The target is a DUF123 domain-containing protein from Archaea.

Target sequence: MTDRKLIPKKPGIYVLVLFLEKDKNLKIGSLGRIPFERGLYGYVGSARGPGGLRGRVSRHLSVETKVFWHIDYLLQDEDVEVTKVGFIVTKKDLECTLGEKLVKQGAQPTVQGFGSSDCTCETHLFRVKGVPLQSVQIHGKSLRVIELDKEHEKRI

Starting minibinder sequence: MKEFTKEEIKKIKEEFIKKAKEYAKENNLEINLFFYEEDGELGQVADIREPGPEYEKDPEEAEKEIQKMFEEILEKYSQ

Predicted structure:
């Protein structure tokens, strides 16, 4: 399996695409219990540390179950599957810009305060049904979209 | 690219976890460590924050120090 090798060990921003298989009411840390509808979600993040985008995505795909960030409450749920990642290599702090571009392509912000406690934007979580991720551009760079293999054993 | 044995990987993880936790304690940080293995390469990602669930950002200086510790341990086992 080599899908993650297509993700460079360079700094960048990304959208992690999740499919939630059914409606759920989940506790999201200090945000409390949040109702989620079945469907596709996009979580926007950045990776500027060592290991870059590949390291950060590998962390999100880890089978380890310790919850630390808001996104981990979703990633730990048995009805959530990560299906793809879109990324742009950049050293610039463009997470909120990526969120804005997603909204322009039809994404809908959801769960205020999700993943954004020290950002100016309201949320890093979006509903993304029907959003053409490949059409998202920031400063002339298009998101590179990698379909992630359904390695269900890694979530077990 | 150095391929580590399973026993070497275990020792690397144990030594790194100990040092990283000591660093976090000395600096009043919460830390969570993740490892990934890819084609014989061992990598790590540290989640680091100030205490409190409202902080969703890694302190950049701490992240660099933790990675430096990891790289030094990897180098030790590569000799």
């Amino acid at each position: 399996m080599t899908d993650r090798k297509l993700i460079p060990k360079k700094p960048g921003i990304y959208v992690l695409v999740l499919f939630l298989e059914k409606d759920k009411n989940l506790k999201i840390g200090s945000l409390g219990r949040i109702p989620f509808e079945r469907g596709l979600y996009g979580y926007v993040g950045s990776a500027r540390g060592p290991g870059g985008l590949r390291g950060r995505v590998s962390r999100h795909l880890s089978v380890e179950t310790k919850v630390f960030w808001h996104i981990d409450y979703l990633l730990q749920d048995e009805d959530v599957e990560v299906t793809k990642v879109g990324f742009i290599v950049t050293k610039k702090d463009l997470e909120c810009t990526l969120g804005e571009k997603l909204v322009k392509q039809g994404a809908q912000p959801t769960v205020q305060g999700f993943g954004s406690s020290d950002c100016t934007c309201e949320t890093h979580l979006f509903r993304v049904k029907g959003v053409p991720l490949q059409s998202v551009q920031i400063h002339g760079k298009s998101l590179r979209v990698i379909e992630l293999d359904k390695e269900h054993e890694k979530r077990i | 690219m150095k391929e580590f044995t399973k026993e070497e990987i275990k020792k690397i993880k144990e030594e790194f976890i100990k040092k990283a936790k000591e660093y976090a304690k000395e600096n009043n940080l919460e830390i969570n460590l993740f490892f990934y293995e890819e084609d014989g390469e061992l990598g790590q990602v540290a989640d680091i924050r100030e205490p409190g669930p409202e902080y969703e950002k890694d302190p950049e200086e701490a992240e660099k120090e933790i990675q430096k510790m990891f790289e030094e341990i990897l180098e030790k086992y590569s000799q």

All structures and outcomes here are computed predictions, not laboratory measurements.

The first design carries E38D. Binder E38, on the first strand, rests against target K5 and forms a salt bridge with R54. The variant should bind about as well as the reference, meaning the best design so far, here the starting sequence. D38 keeps the bridge, suggesting that either acid suffices. The edit is not retained.

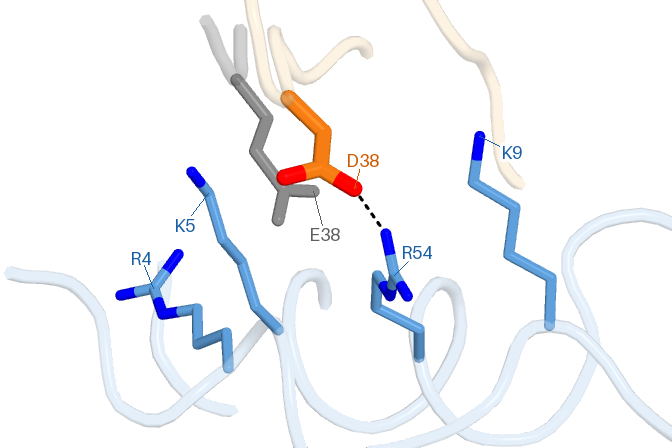
E38D beside target K5, K9 and R54, with the old side chain gray, the new one orange and target residues blue. Each close-up shows one of several predicted models, with close polar atoms joined by dashes; some don't hold up in repeat predictions, and the text doesn't count them.

P53D replaces a loop proline that has no steady target contact. Predicted association is favored over the reference, and the edit is kept. D53 only grazes target F68 and W69, but neighboring binder E54 gains a backbone-to-backbone hydrogen bond with target H70. Removing the rigid proline may let the loop settle against the target.

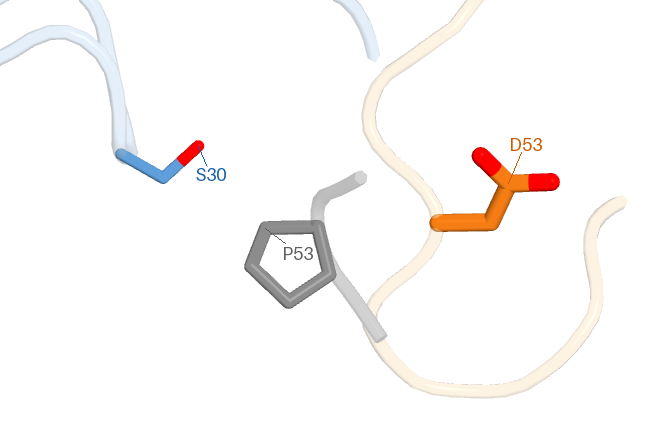
P53D with target S30.

D58E lengthens a loop acid that hydrogen-bonds to target S46 and the R48 backbone and pairs with R56. The computed outcome is improved engagement, and this design becomes the reference. E58 still pairs with target R56, lies against A47 and bonds to the backbones of both R48 and G49. Its extra methylene probably helps it reach these partners together.

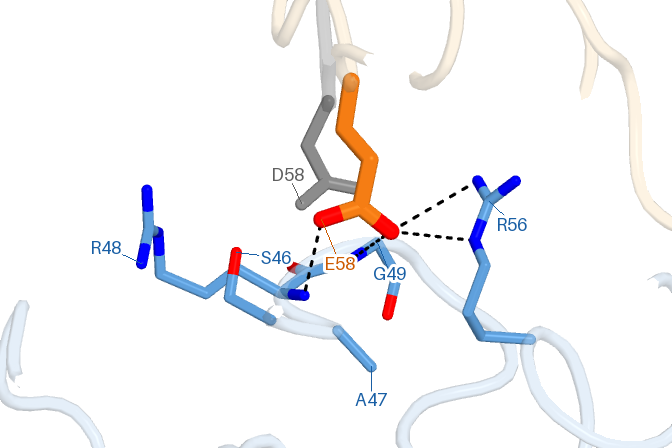
D58E with target S46, A47, R48, G49 and R56.

R49L replaces a second-strand arginine that lies against target F68 and W69 and hydrogen-bonds to the F68 backbone. The modelled interaction loses much of its strength, and the reference stands. No reliable pose emerges, possibly because a leucine side chain lacks both the reach and the hydrogen-bond donors of arginine.

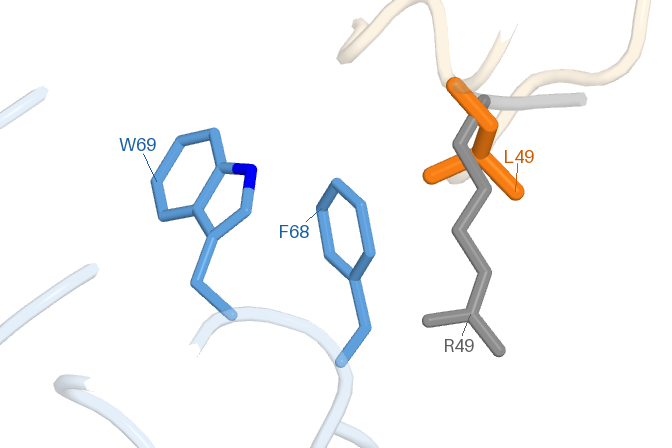
R49L with target F68 and W69.

E26K, E37F and E54D come together. Binder E26 (first helix) and E37 (first strand) lack steady contacts, while loop residue E54 touches target G29 and hydrogen-bonds to S30 and H70. The predicted hold is weaker, so the edits are dropped. D54 keeps both bonding partners but leaves target G29, and binder Y55 loses target H70. The shorter acid may shift the loop, although its effect is not isolated.

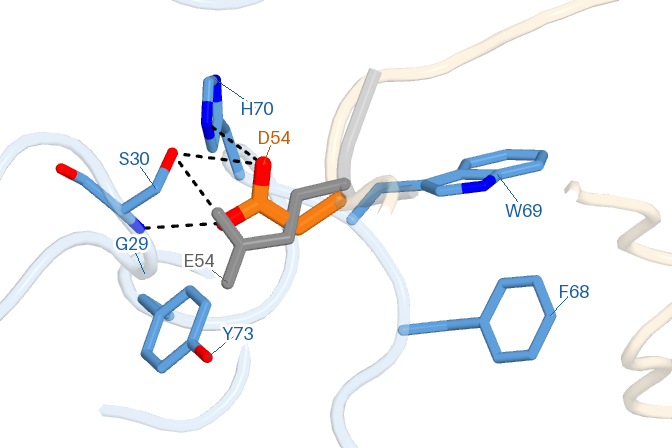
E54D with target G29, S30, H70 and Y73.

R49T puts threonine in place of the arginine on target F68 and W69. This variant should bind far less tightly than the reference and is set aside. It cannot be placed with confidence; threonine can donate a hydrogen bond but is probably too short to reach the target backbone.

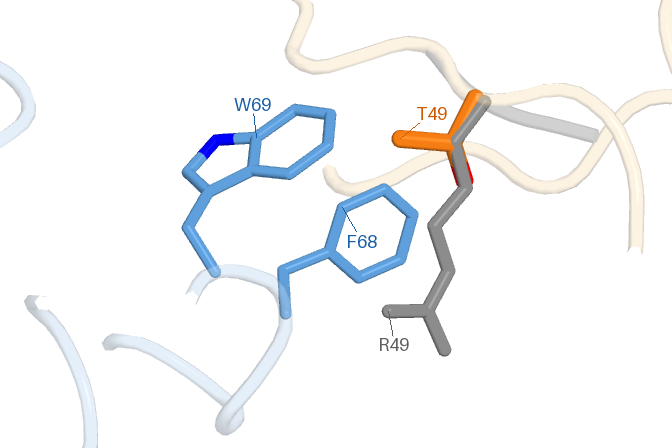
R49T, laid onto the reference pose, with target F68 and W69.

The next design combines E56L, K57Y, E58D and Q67F. In the binder loop, E56 bonds to target Y43, H60 and R56, K57 grazes target W69 and S117, and E58 spans target A47 to G49 and R56. Second-helix Q67 touches target P50. Predicted association is disfavored relative to the reference, which stays. L56 makes only nonpolar contacts and D58 loses target A47 and G49, while Y57 and F67 find no new partners. The thinner polar network may explain the loss.

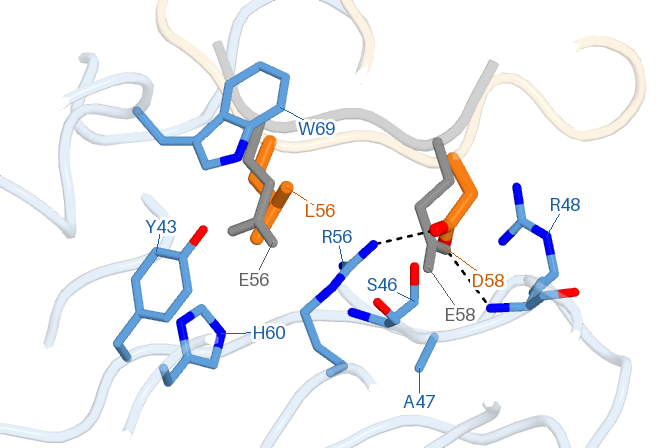
E56L and E58D with target Y43, R48, R56, H60 and W69.

D39L, R49E and E63D alter a loop acid paired with target K5, the arginine on target F68 and W69, and a second-helix acid paired with target R56. The computed outcome is a large loss, and none is kept. No dependable pose forms. Given the single edits at binder position 49, losing that arginine could be enough.

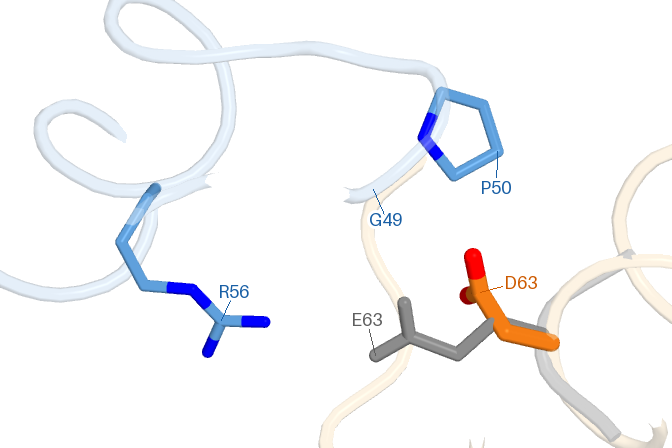
E63D, laid onto the reference pose, with target G49, P50 and R56.

K13R, F34Y and E63Y follow. First-helix K13 has no steady contact, first-strand F34 leans on target R59 and T65, and binder E63 pairs with target R56. The modelled interaction loses strength, leaving the reference unchanged. Y34 hydrogen-bonds to the target K66 backbone and Y63 to target R56. However, that arginine loses its salt bridges to both binder positions 58 and 63, which may outweigh the gains.

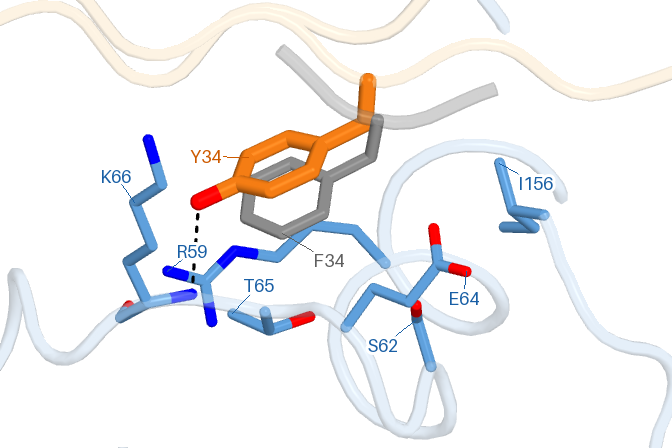
F34Y with target R59, T65 and K66.

E58L removes the loop carboxylate that engages target R56 and the R48 and G49 backbones. The binder's hold is expected to be weaker, and E58 stays. L58 rests against target R56 and W69, but nonpolar contact apparently cannot replace the salt bridge and hydrogen bonds.

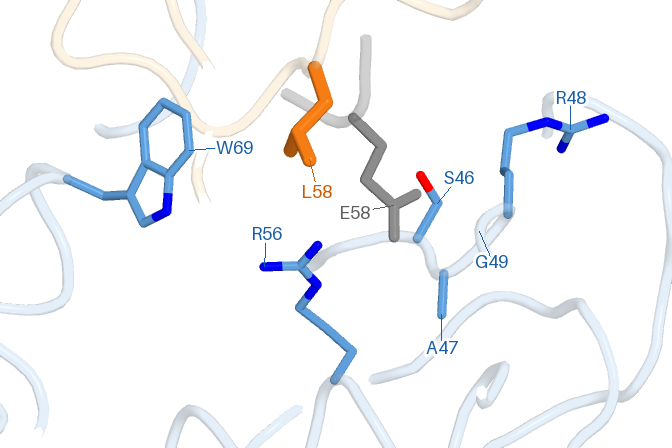
E58L with target R48, G49, R56 and W69.

E37S, E41A, I48M and E58H are made together. Binder E37 has no steady partner; on the second strand, E41 pairs with target K9 and I48 brushes target F68 and W69; binder E58 holds target R56. The variant is predicted to associate far less readily and is discarded. With no trustworthy pose, contacts cannot explain this, though losing the acid at 58 plausibly contributes.

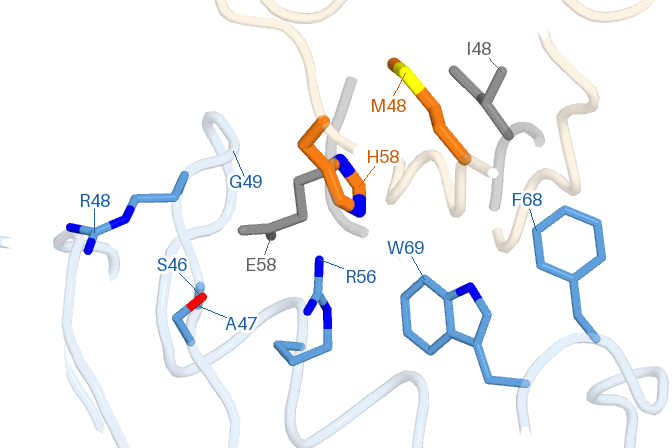
E58H and I48M with target R48, R56, F68 and W69.

Another design carries V45Y, E54Q, Y55W and E63R. Second-strand V45 sits on target G55 and R59, binder E54 bonds to target S30 and H70, loop residue Y55 covers target H70 and G115 to S117, and binder E63 pairs with target R56. The variant should bind much less tightly and is not kept. Y45 trades target R59 for R56, Q54 loses its bond to the target S30 side chain, and W55 retains only target S117. R63 lies near target R48, so repulsion may compound these losses.

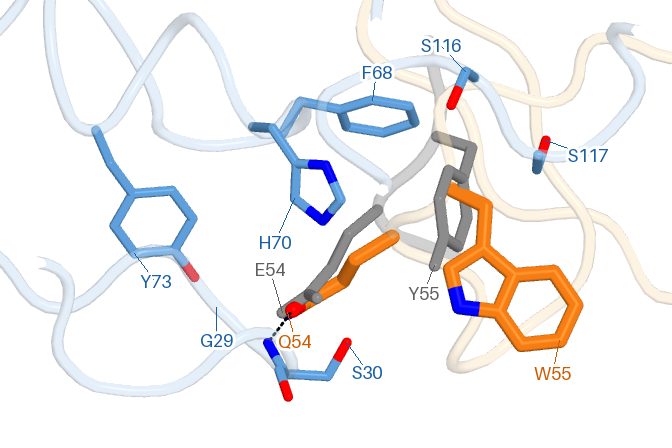
E54Q and Y55W with target S30, H70, S116 and S117.

F35V, E37L, I48L and R49Y change two first-strand residues without steady contacts and the second-strand pair beside target F68 and W69. Predicted association is strongly disfavored, and the reference stands. The pose is uncertain, but the result fits a need for arginine at binder position 49 that tyrosine does not meet.

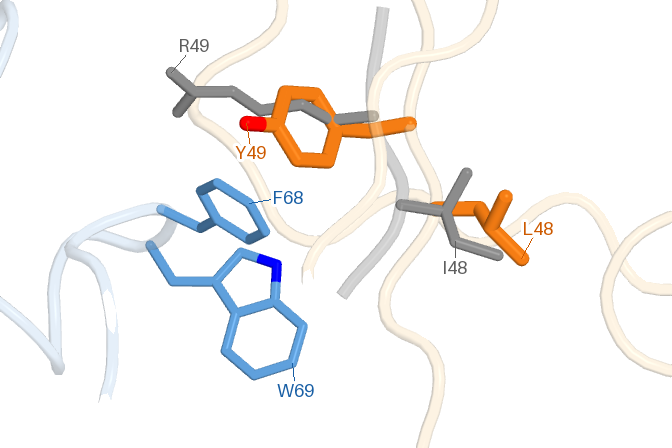
R49Y and I48L with target F68 and W69.

E37L, E38D and E63Q replace three glutamates: the first has no steady contact, and the others pair with target R54 and R56, respectively. The computed outcome is an improvement, and all three edits enter the reference. L37 meets target I156, D38 bridges target K9 as well as R54, and Q63 gives up its salt bridge and rests on target P50. E38D alone made little difference earlier, so the gain may come from the other edits or the combination.

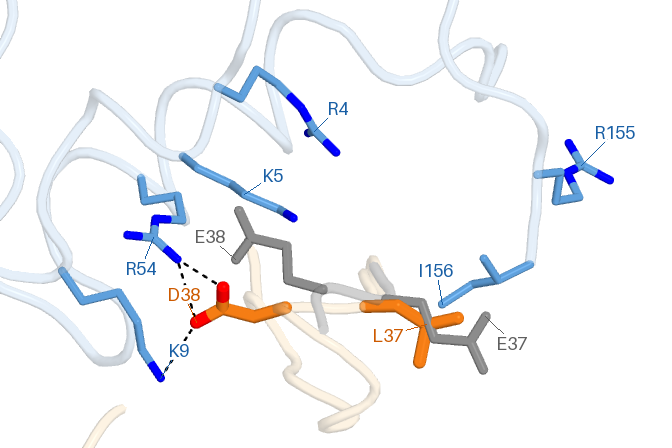
E38D and E37L with target K9, R54 and I156.

D39E lengthens the loop acid paired with target K5. The modelled interaction keeps roughly the strength of the reference, and D39 stays. E39 only skims that lysine, while binder K13 gains contact with target I156. The salt bridge may be minor, or its loss offset elsewhere.

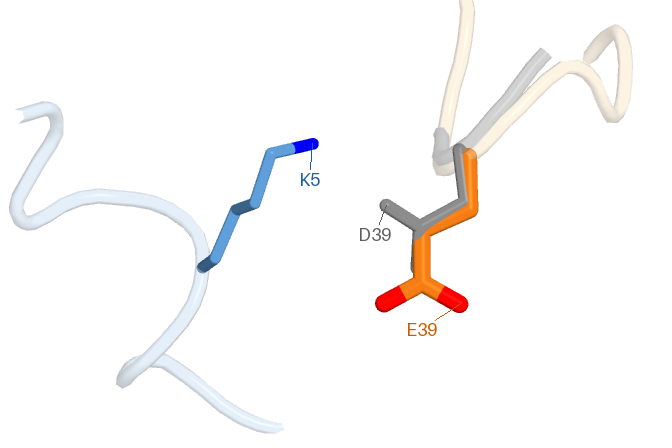
D39E with target K5.

D39F, D53N, K57W and E58D all fall in loops. Binder D39 pairs with target K5, binder D53 and K57 graze target W69, and binder E58 engages target A47 to G49 and R56. The predicted hold is much weaker, and the edits are dropped. F39 touches target K5 without a salt bridge, N53 and W57 remain peripheral, and D58 loses target A47. Binder D47 also loses its bridge to target R56, and binder R49 leaves target W69, suggesting a disturbance that spreads to the second strand.

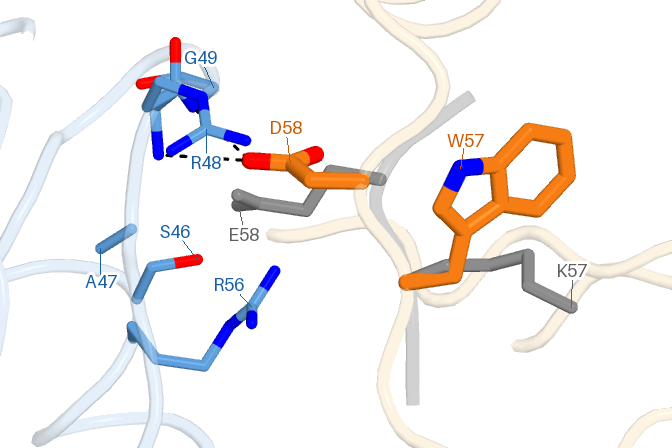
E58D and K57W with target A47, R48, G49 and R56.

I31Y, R49Y, E54M and E58H come next. The backbone of first-strand I31 bonds to target K66, while binder R49, E54 and E58 hold target F68, H70 and R56, respectively. The variant is expected to associate far less readily than the reference, which remains. No credible pose is found, probably because several polar anchors disappear at once.

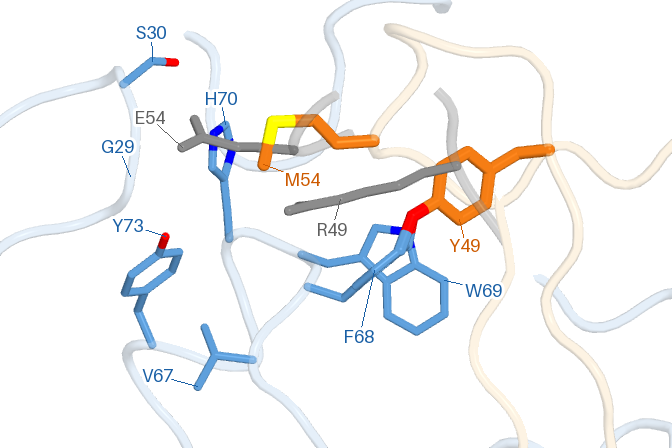
E54M and R49Y with target S30, F68, W69 and H70.

E30I, E54D and Y55H change a first-strand residue touching target F68 and the loop pair that spans target S30, H70 and G115 to S117. This variant should bind far less tightly and is not carried forward. I30 still touches target F68, D54 loses the backbone pairing with target H70, and H55 exchanges the tyrosine's packing for a bond to target D118. Binder E56 loses its bonds to target Y43 and R56, so a rearranged loop may be responsible.

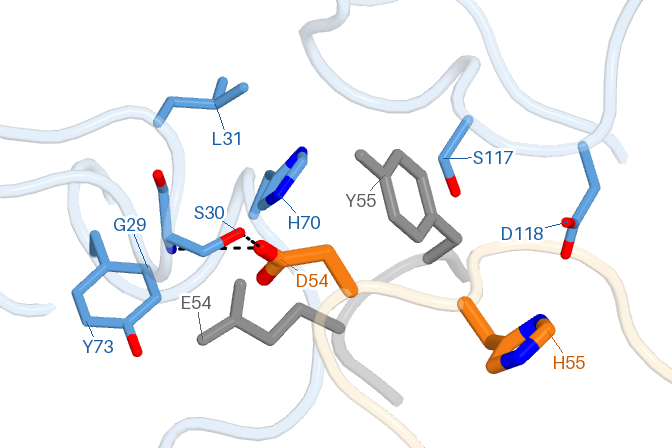
E54D and Y55H with target S30, H70, S117 and D118.

F34S, G43E, Y55E and P59N are combined. Binder F34 lies on target R59 and S62, and binder Y55 on target H70 and G115 to S117; second-strand G43 and loop residue P59 lack steady contacts. Predicted association is favored over the reference, and all four are kept. S34 hydrogen-bonds to target T65, E43 pairs with target K9, and the E55 backbone bonds to target S117. N59 has no steady partner, but adjacent binder E60 gains a salt bridge with target R48. Better charge pairing may explain the gain, though no single edit can be credited.

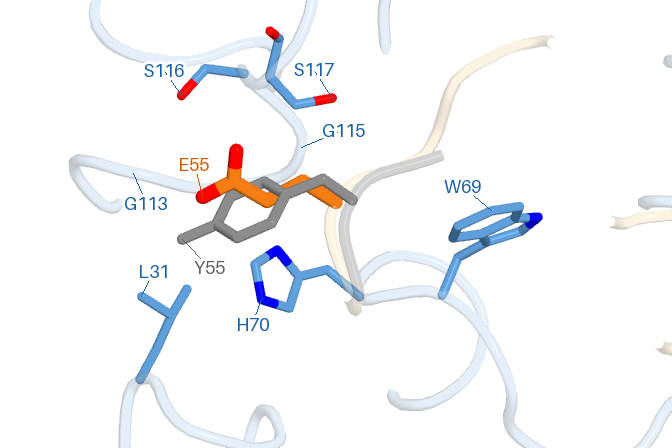
Y55E with target H70, G115, S116 and S117.

This last design is the best overall, carrying F34S, E37L, E38D, G43E, P53D, Y55E, D58E, P59N and E63Q. Its interface is modelled with confidence, and it is predicted to bind far better than the start.

Final sequence: MKEFTKEEIKKIKEEFIKKAKEYAKENNLEINLSFYLDDGELEQVADIREPGDEEEKENEEAQKEIQKMFEEILEKYSQ

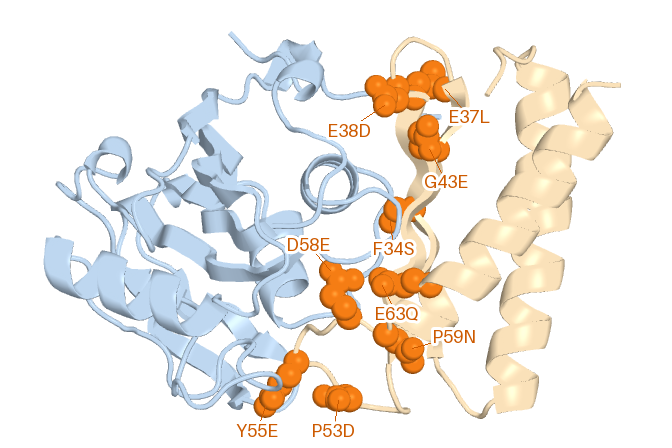
The whole final complex, with the target pale blue, the binder pale orange and side chains that differ from the start as orange spheres.

The predictions favor an acidic binder face against target K5, K9, R48, R54, R56 and R59, together with an arginine at binder position 49 lying on target F68 and W69. That arginine and a glutamate at 58, which outperforms aspartate and leucine beside target R56, have the clearest support. Aspartate is preferred to proline at 53, and either acid serves at 38 and 39. Combined edits give less direct support for binder E54 at target S30 and H70, binder E56 at target Y43 and R56, and binder E43 at target K9. Binder D47 bridges target R56 and R59 but is never varied.

The predictions argue against replacing binder R49, removing or shortening the acid at 58 and, more tentatively, loosening the loop's hydrogen bonds or placing a positive charge at 63 near target R48. Large aromatics at 34 and 55 appear dispensable, as the favored design makes polar contacts at both.